# Mutating a Minibinder Against a PIN Domain-Containing Protein

The target is a bacterial PIN domain-containing protein.

Target sequence: MFISKRFMKRKVYIETSVISYVTARPSKTILGAAHQQLTLAWWETRSQYDLVVSELVLRECGAGNPDAAKKRLTVLHDVPLILITEQALKIANSLIEKGIVLAKAAEDALHIAIATVHGVDYLLT

Starting binder sequence: HESEEVKEFKEEAKWFLDRAEAAVEATGDPEVENLYEELKTLFKEMVKAIEEGDEEATKKLKELEPRLLKILYKLAPYIFLIPFKN

Here is the predicted structure of the unmutated complex.
Amino acid sequence: MFISKRFMKRKVYIETSVISYVTARPSKTILGAAHQQLTLAWWETRSQYDLVVSELVLRECGAGNPDAAKKRLTVLHDVPLILITEQALKIANSLIEKGIVLAKAAEDALHIAIATVHGVDYLLT
Amino acid sequence: HESEEVKEFKEEAKWFLDRAEAAVEATGDPEVENLYEELKTLFKEMVKAIEEGDEEATKKLKELEPRLLKILYKLAPYIFLIPFKN
Repeated sequence: MFISKRFMKRKVYIETSVISYVTARPSKTILGAAHQQLTLAWWETRSQYDLVVSELVLRECGAGNPDAAKKRLTVLHDVPLILITEQALKIANSLIEKGIVLAKAAEDALHIAIATVHGVDYLLT
Repeated sequence: HESEEVKEFKEEAKWFLDRAEAAVEATGDPEVENLYEELKTLFKEMVKAIEEGDEEATKKLKELEPRLLKILYKLAPYIFLIPFKN
């Protein structure tokens, strides 16, 4: 079935911190609370976009406190999953080897690499 | 020597400031630049109030909060979505 390009939405890669803000209890700090409010306000507009998460984001959302992880995974239930490819692993390793990303930030390099390979339009962090 | 409260505020503020600065560079929009400059000024006022830490400072922070939210809501369309270009 052919789908017209006029219905193609921009693709947004969702990072774990966004899901954490959407599901977290109210922050006690002024800036933390403001960050949560703004993230929730954006989240309510998400139908304008095609949201994706990677296997890496899913793993991060499933970690930590079990009750908090369950809330994060519930939010992701209907969000399409994109896979970690060998090309993404090569790109991530290259970023670290070239010194563009520190080795201790290897997960950040992998997020960037996955987003690059899948041609997302935006990163939401 | 900074208090833990000041350190926490500055850490949280960095997320907003870095994103607003990037938005200024990406858009070249004078309105976005004005919002960024206002945000920087506001954060400096808030740091001073946190450093003072007395009842007058607490009252000042509450007075600044509505202005903070107004600035941040205007910046929101620019600071959450980071263009991912090849």

All structures and binding outcomes here are computed predictions, not measurements.

## Step 1: Y73A

Y73A trims the binder's Tyr73, which packs from helix 3 against target Leu38. The predicted grip neither tightens nor loosens, so the starting design remains the incumbent, the best so far. Alanine only grazes Leu38, suggesting that the ring is dispensable here.

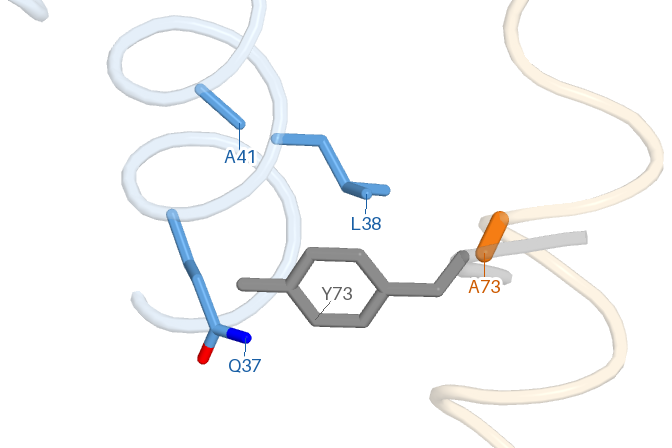
Y73A beside target Gln37, Leu38 and Ala41, with the old side chain gray, the new one orange and target residues blue. Each close-up shows one of several predicted models, with close polar atoms joined by dashes; the text counts only contacts that most of the models share.

## Step 2: F43G

F43G removes a helix 2 side chain that rests on target Leu31. The variant is predicted to bind as well as the incumbent, which stays. Glycine makes no steady contact, and binder Leu72 leaves target Leu38, but binder Phe16 now reaches Leu31 and may compensate.

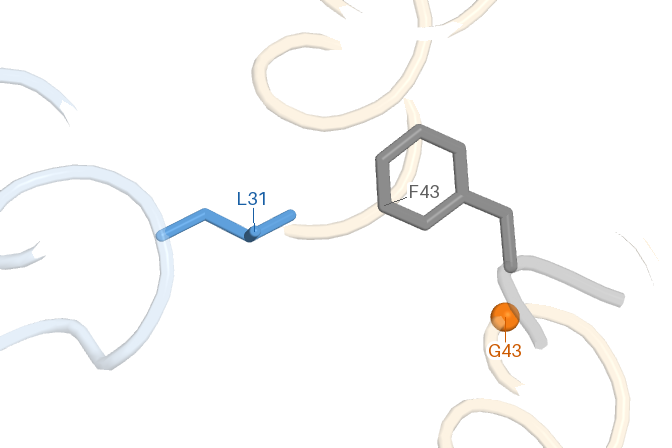
F43G beside target Leu31.

## Step 3: N34R

N34R changes a helix 2 residue with no steady target contact. Computed affinity comes out even, and the incumbent stands. Arginine finds no partner either, which probably explains the indifference.

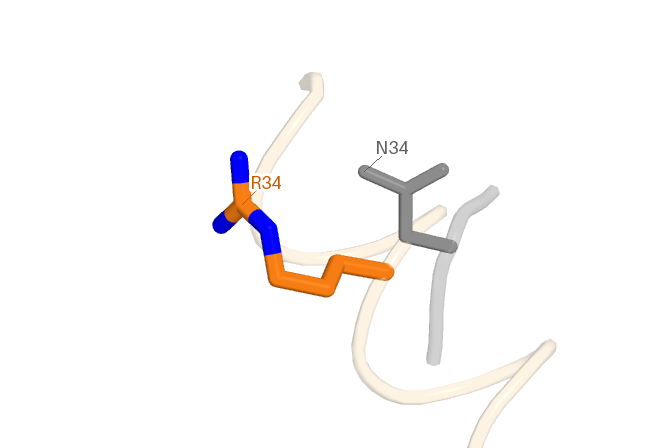
N34R, with no target residue near enough to draw.

## Step 4: E12Y+A13M

In binder helix 1, Glu12 hydrogen-bonds to target Thr29 and packs on Thr29 and Leu31, while Ala13 grazes Leu31. E12Y+A13M is predicted to hinder binding and is dropped. Tyrosine lies against target Leu31, Gly32 and His35 but lets go of Thr29; methionine still only brushes Leu31. The lost hydrogen bond is a plausible cost, though neither mutation is tested alone.

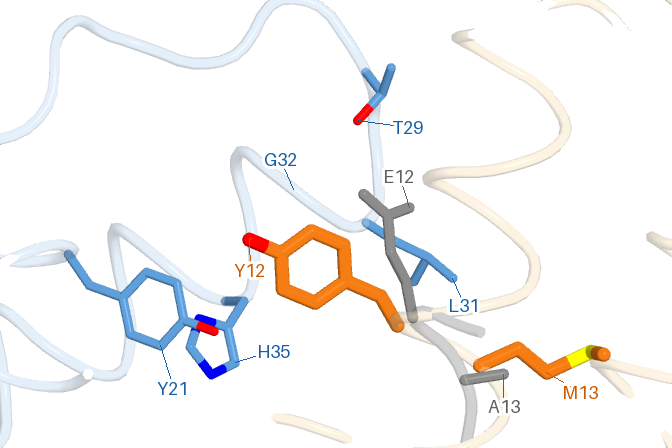
E12Y+A13M among target Tyr21, Thr29, Leu31, Gly32 and His35.

## Step 5: F84I

The binder's loop residue Phe84 packs against target Ile112, Ala115, Thr116, Val120, Tyr122 and Leu123, and forms a backbone hydrogen bond with Asp121. With F84I, the modelled hold tightens, and this variant becomes the incumbent. Isoleucine keeps all these contacts except Ile112. A compact, branched side chain may fit this largely hydrophobic pocket more comfortably than a ring.

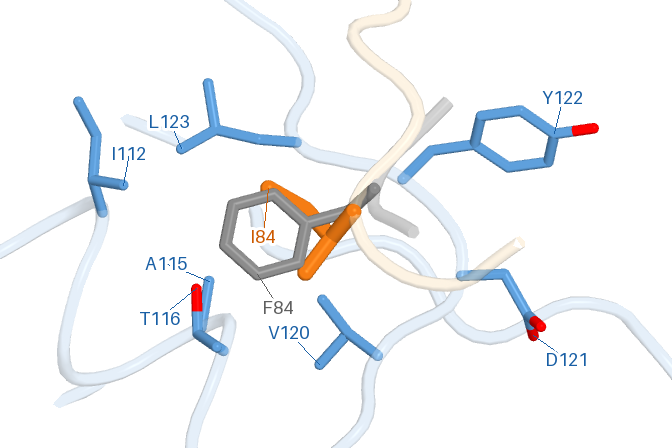
F84I among target Ile112, Ala115, Thr116 and Val120 through Leu123.

## Step 6: P83A+I84S

Pro83, in the binder's strand, packs on target Tyr122, and Ile84 fills the pocket. The predicted grip of P83A+I84S loosens, so the incumbent stays. Alanine still touches Tyr122. Serine keeps the Asp121 bond and adds one to the backbone of target Val120, but gives up the pocket packing. That loss is the likely cost, although removing the rigid proline could contribute.

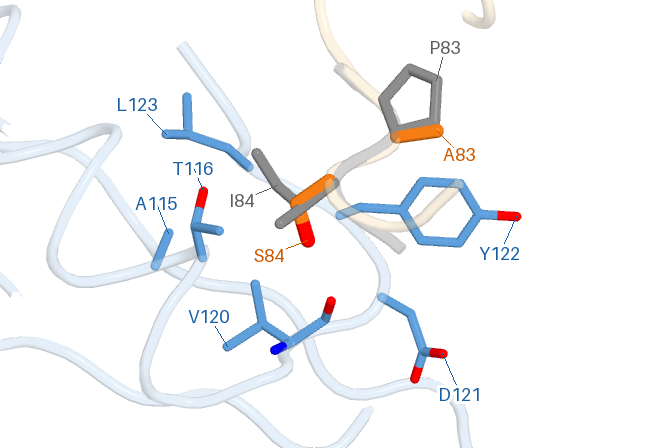
P83A+I84S near target Ala115, Thr116 and Val120 through Leu123.

## Step 7: K85L

K85L replaces a loop lysine that has no steady contact with the target. The variant is expected to bind as well as the incumbent and is not kept. Leucine also stays unengaged, so hydrophobicity alone seems to offer nothing here.

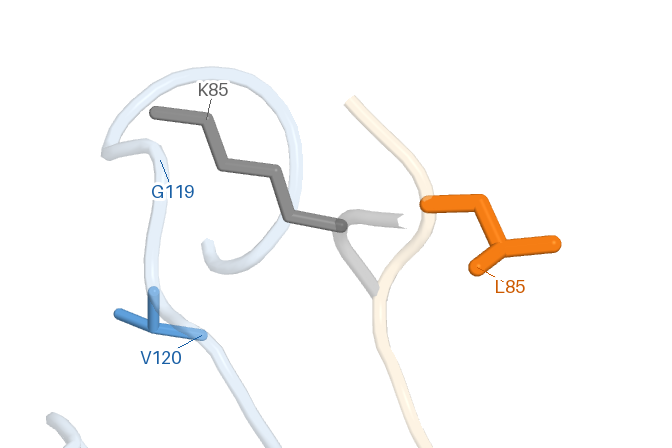
K85L near target Gly119 and Val120.

## Step 8: E65R+I84Y

Binder Glu65, in helix 3, brushes target Ile30, while Ile84 occupies the pocket. The computed affinity of E65R+I84Y comes out behind, leaving the incumbent in place. Arginine merely grazes target Gln37. Tyrosine retains the pocket contacts and hydrogen-bonds to target Thr116 and the Ile112 backbone, but binder Phe80 loses its backbone bond to target Thr125. A bulky ring may displace the neighboring strand, though the arginine cannot be excluded as a cause.

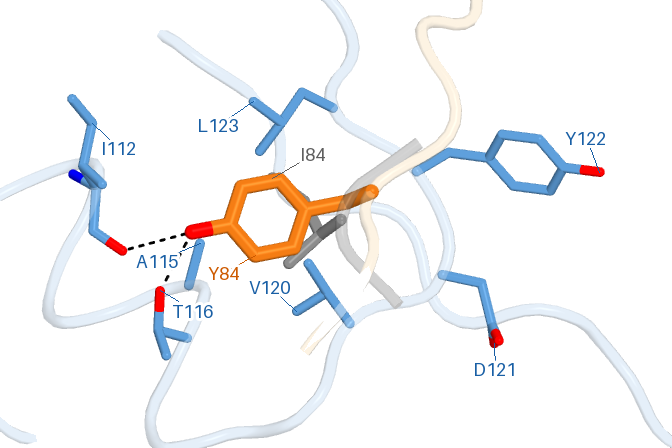
I84Y among target Ile112, Ala115, Thr116 and Val120 through Leu123.

## Step 9: F80L+K85N

Binder Phe80, at the end of helix 3, packs on target His35 and Leu38 and bonds through its backbone to Thr125; Lys85 has no steady partner. F80L+K85N is predicted to help binding and joins F84I in the new incumbent.

Leucine gives up His35 but keeps the other contacts. Asparagine packs on target Thr116 and hydrogen-bonds to the backbones of Thr116 and Val120, while binder Ile82 gains packing on Thr125. A short amide suits exposed backbone groups and may anchor the binder's tail, but the credit belongs to the pair.

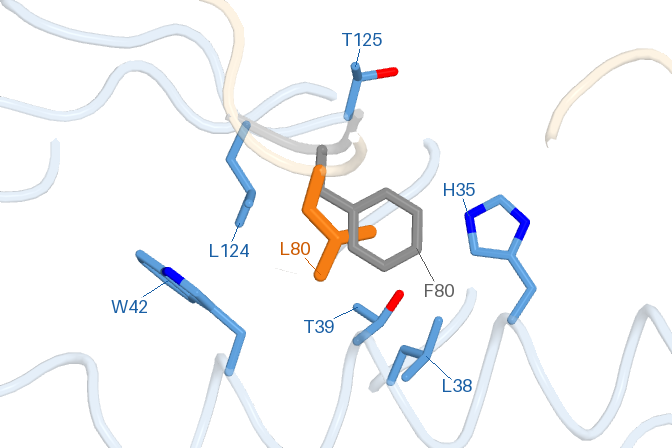
F80L among target His35, Leu38, Thr39, Trp42, Leu124 and Thr125.

## Step 10: E12F+Y73R

Binder Glu12 holds target Thr29 and Leu31, and Tyr73 now hydrogen-bonds to target Gln37 while packing on Gln37 and Leu38. With E12F+Y73R, the modelled hold loosens greatly, and the pair is dropped. Phenylalanine keeps only Leu31, arginine keeps only Leu38, and binder Leu68 leaves Leu31. As in step 4, a ring at position 12 forfeits the Thr29 bond, making it a suspect, although the arginine may also cost something.

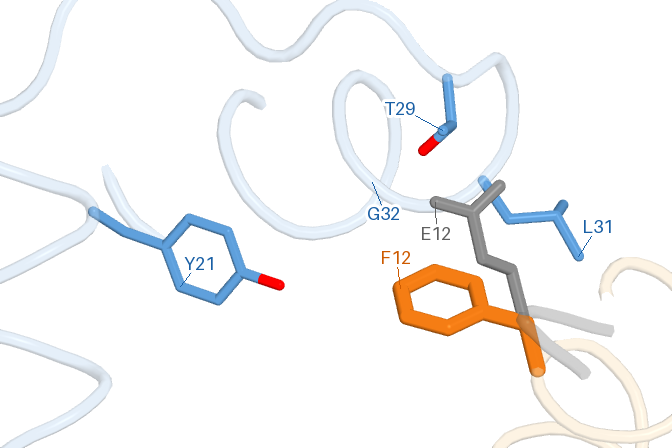
E12F near target Tyr21, Thr29, Leu31 and Gly32.

## Step 11: A13I+L69R

Binder Ala13 grazes target Leu31, and Leu69 packs from helix 3 against target Ala34 and Gln37. The predicted grip of A13I+L69R loosens sharply, so the incumbent stands. Isoleucine still only brushes Leu31, and arginine barely reaches Gln37. Binder Glu12 also loses target Thr29, and Met46 loses Ile30. A charge on this nonpolar surface, extra bulk at position 13, or both may unsettle the helices.

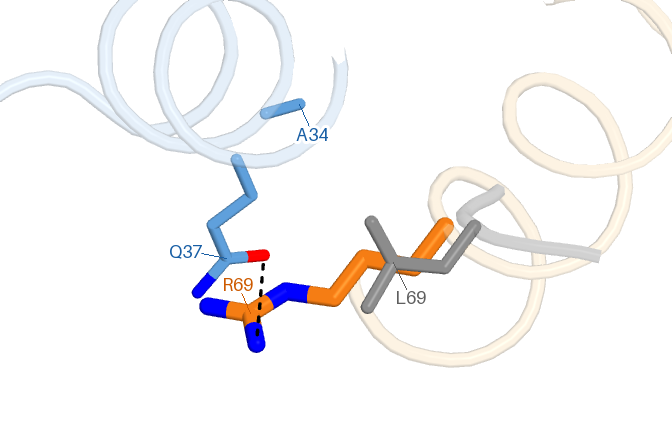
L69R beside target Ala34 and Gln37.

## Step 12: L72Y

L72Y enlarges a helix 3 residue that packs on target Leu38. The variant is predicted to bind far worse than the incumbent and is discarded. Tyrosine touches target Ala34 as well as Leu38, but binder Tyr73 loses its bond to target Gln37. Since step 1 tolerates removing that tyrosine, crowding or a buried hydroxyl seems a likelier cause than the lost bond.

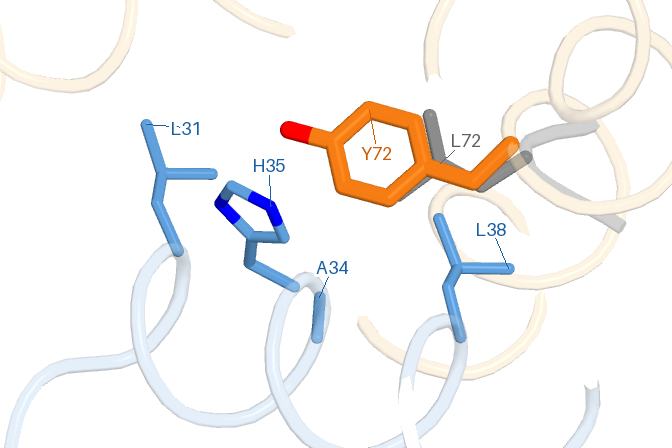
L72Y among target Leu31, Ala34, His35 and Leu38.

## Step 13: L80F+I84F

L80F+I84F restores the binder's original rings, replacing Leu80 on target Leu38 and Ile84 in the pocket. Computed affinity comes out far behind, and the incumbent stays. Phe80 adds target His35 and Thr39, and Phe84 regains Ile112. However, binder Ile82 loses its packing on target Leu123, and Asn85 loses Thr116. The rings may prevent the strand and tail from seating together.

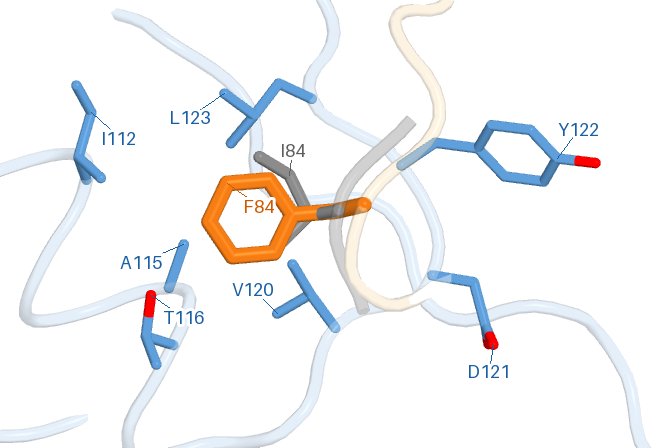
I84F among target Ile112, Ala115, Thr116 and Val120 through Leu123.

## Step 14: E8H

Binder Glu8, in helix 1, barely reaches target Thr29. E8H is predicted to be binding-neutral and is not carried forward. Histidine is equally peripheral, and a hydrogen bond gained between binder Arg19 and target Thr125 brings no evident benefit.

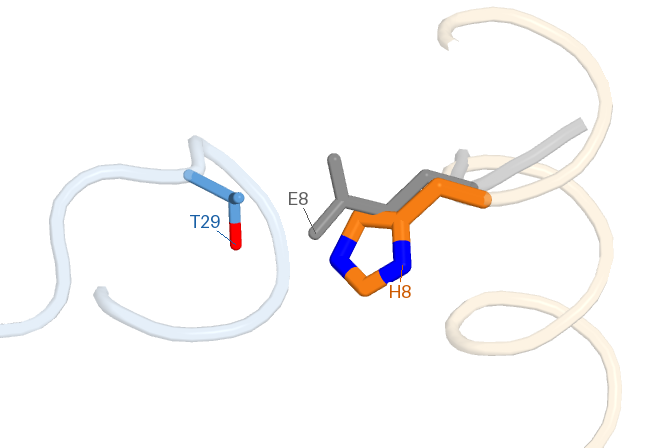
E8H near target Thr29.

## Step 15: A76F

Binder Ala76, in helix 3, lightly touches target Leu38. With A76F, the modelled hold loosens, so alanine stays. The ring packs on target Leu38, Ala41 and Trp42, and binder Leu81 gains target Val12. These added contacts do not explain the decline, though the space may be too tight for a ring.

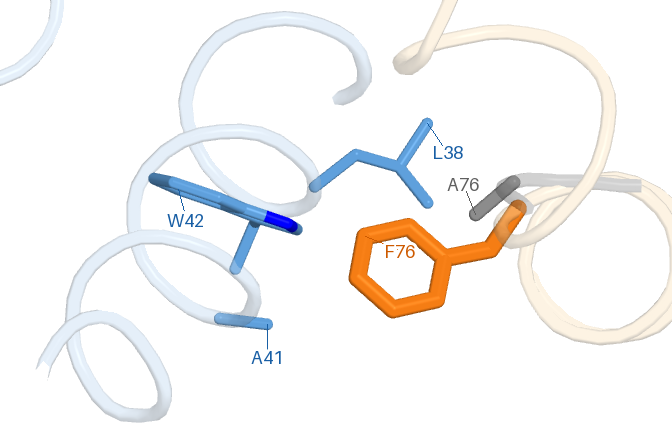
A76F against target Leu38, Ala41 and Trp42.

## Step 16: L68M

Binder Leu68 packs from helix 3 on target Leu31. The predicted grip of L68M neither tightens nor loosens, and the incumbent stands. Methionine reaches both Ile30 and Leu31 on the target, while binder Tyr73 loses its bond to target Gln37 and Ile84 loses Leu123. Either flexible hydrophobic side chain appears adequate.

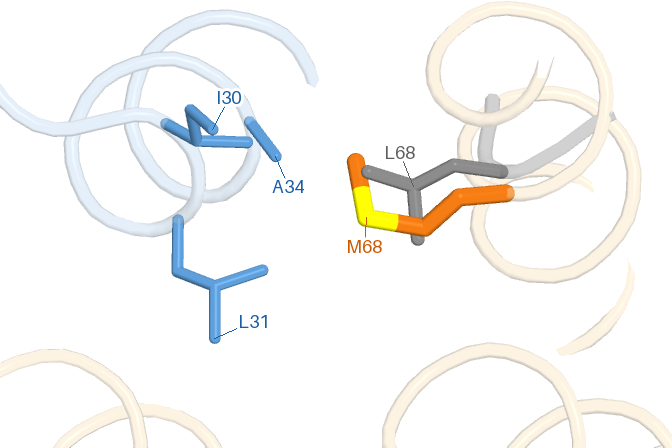
L68M beside target Ile30, Leu31 and Ala34.

## The Final Design

The best design is the incumbent from step 9, carrying F80L+F84I+K85N. It is predicted to bind far better than the starting design, and its interface is modelled with confidence.

Final binder sequence: HESEEVKEFKEEAKWFLDRAEAAVEATGDPEVENLYEELKTLFKEMVKAIEEGDEEATKKLKELEPRLLKILYKLAPYILLIPINN

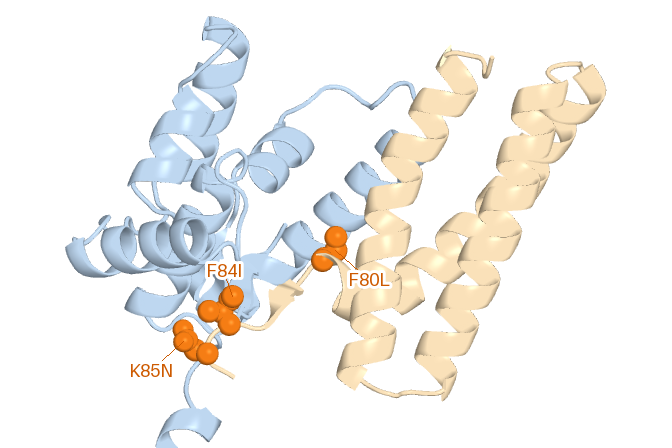
The final complex, with the target pale blue, the binder pale orange and side chains that differ from the start as orange spheres.

## What This Target Wants

The predictions favor a binder that engages two regions. The first is the target's strand edge and adjoining pocket, held by backbone hydrogen bonds from binder positions 80, 82, 84 and 86, with Leu81 packing on target Trp42, Tyr122 and Leu124. Isoleucine is preferred at 84, where variants carrying serine or aromatic rings fare worse. Leucine at 80 together with asparagine at 85 improves predicted binding further.

The second is the target helix running from Ile30 to Leu38, covered by hydrophobic binder residues including Phe9, Trp15, Phe16, Met46, Leu61, Leu68, Leu69 and Leu72. Here the predictions favor leucine over tyrosine at 72 and alanine over phenylalanine at 76. More tentatively, because the evidence comes from paired mutations, they favor keeping Glu12 bonded to target Thr29, keeping position 13 small and avoiding arginine at 69. Positions 8, 34, 43, 68 and 73 each tolerate the single mutation tried. Added bulk often brings new contacts on this target, yet the predicted gains come with smaller side chains.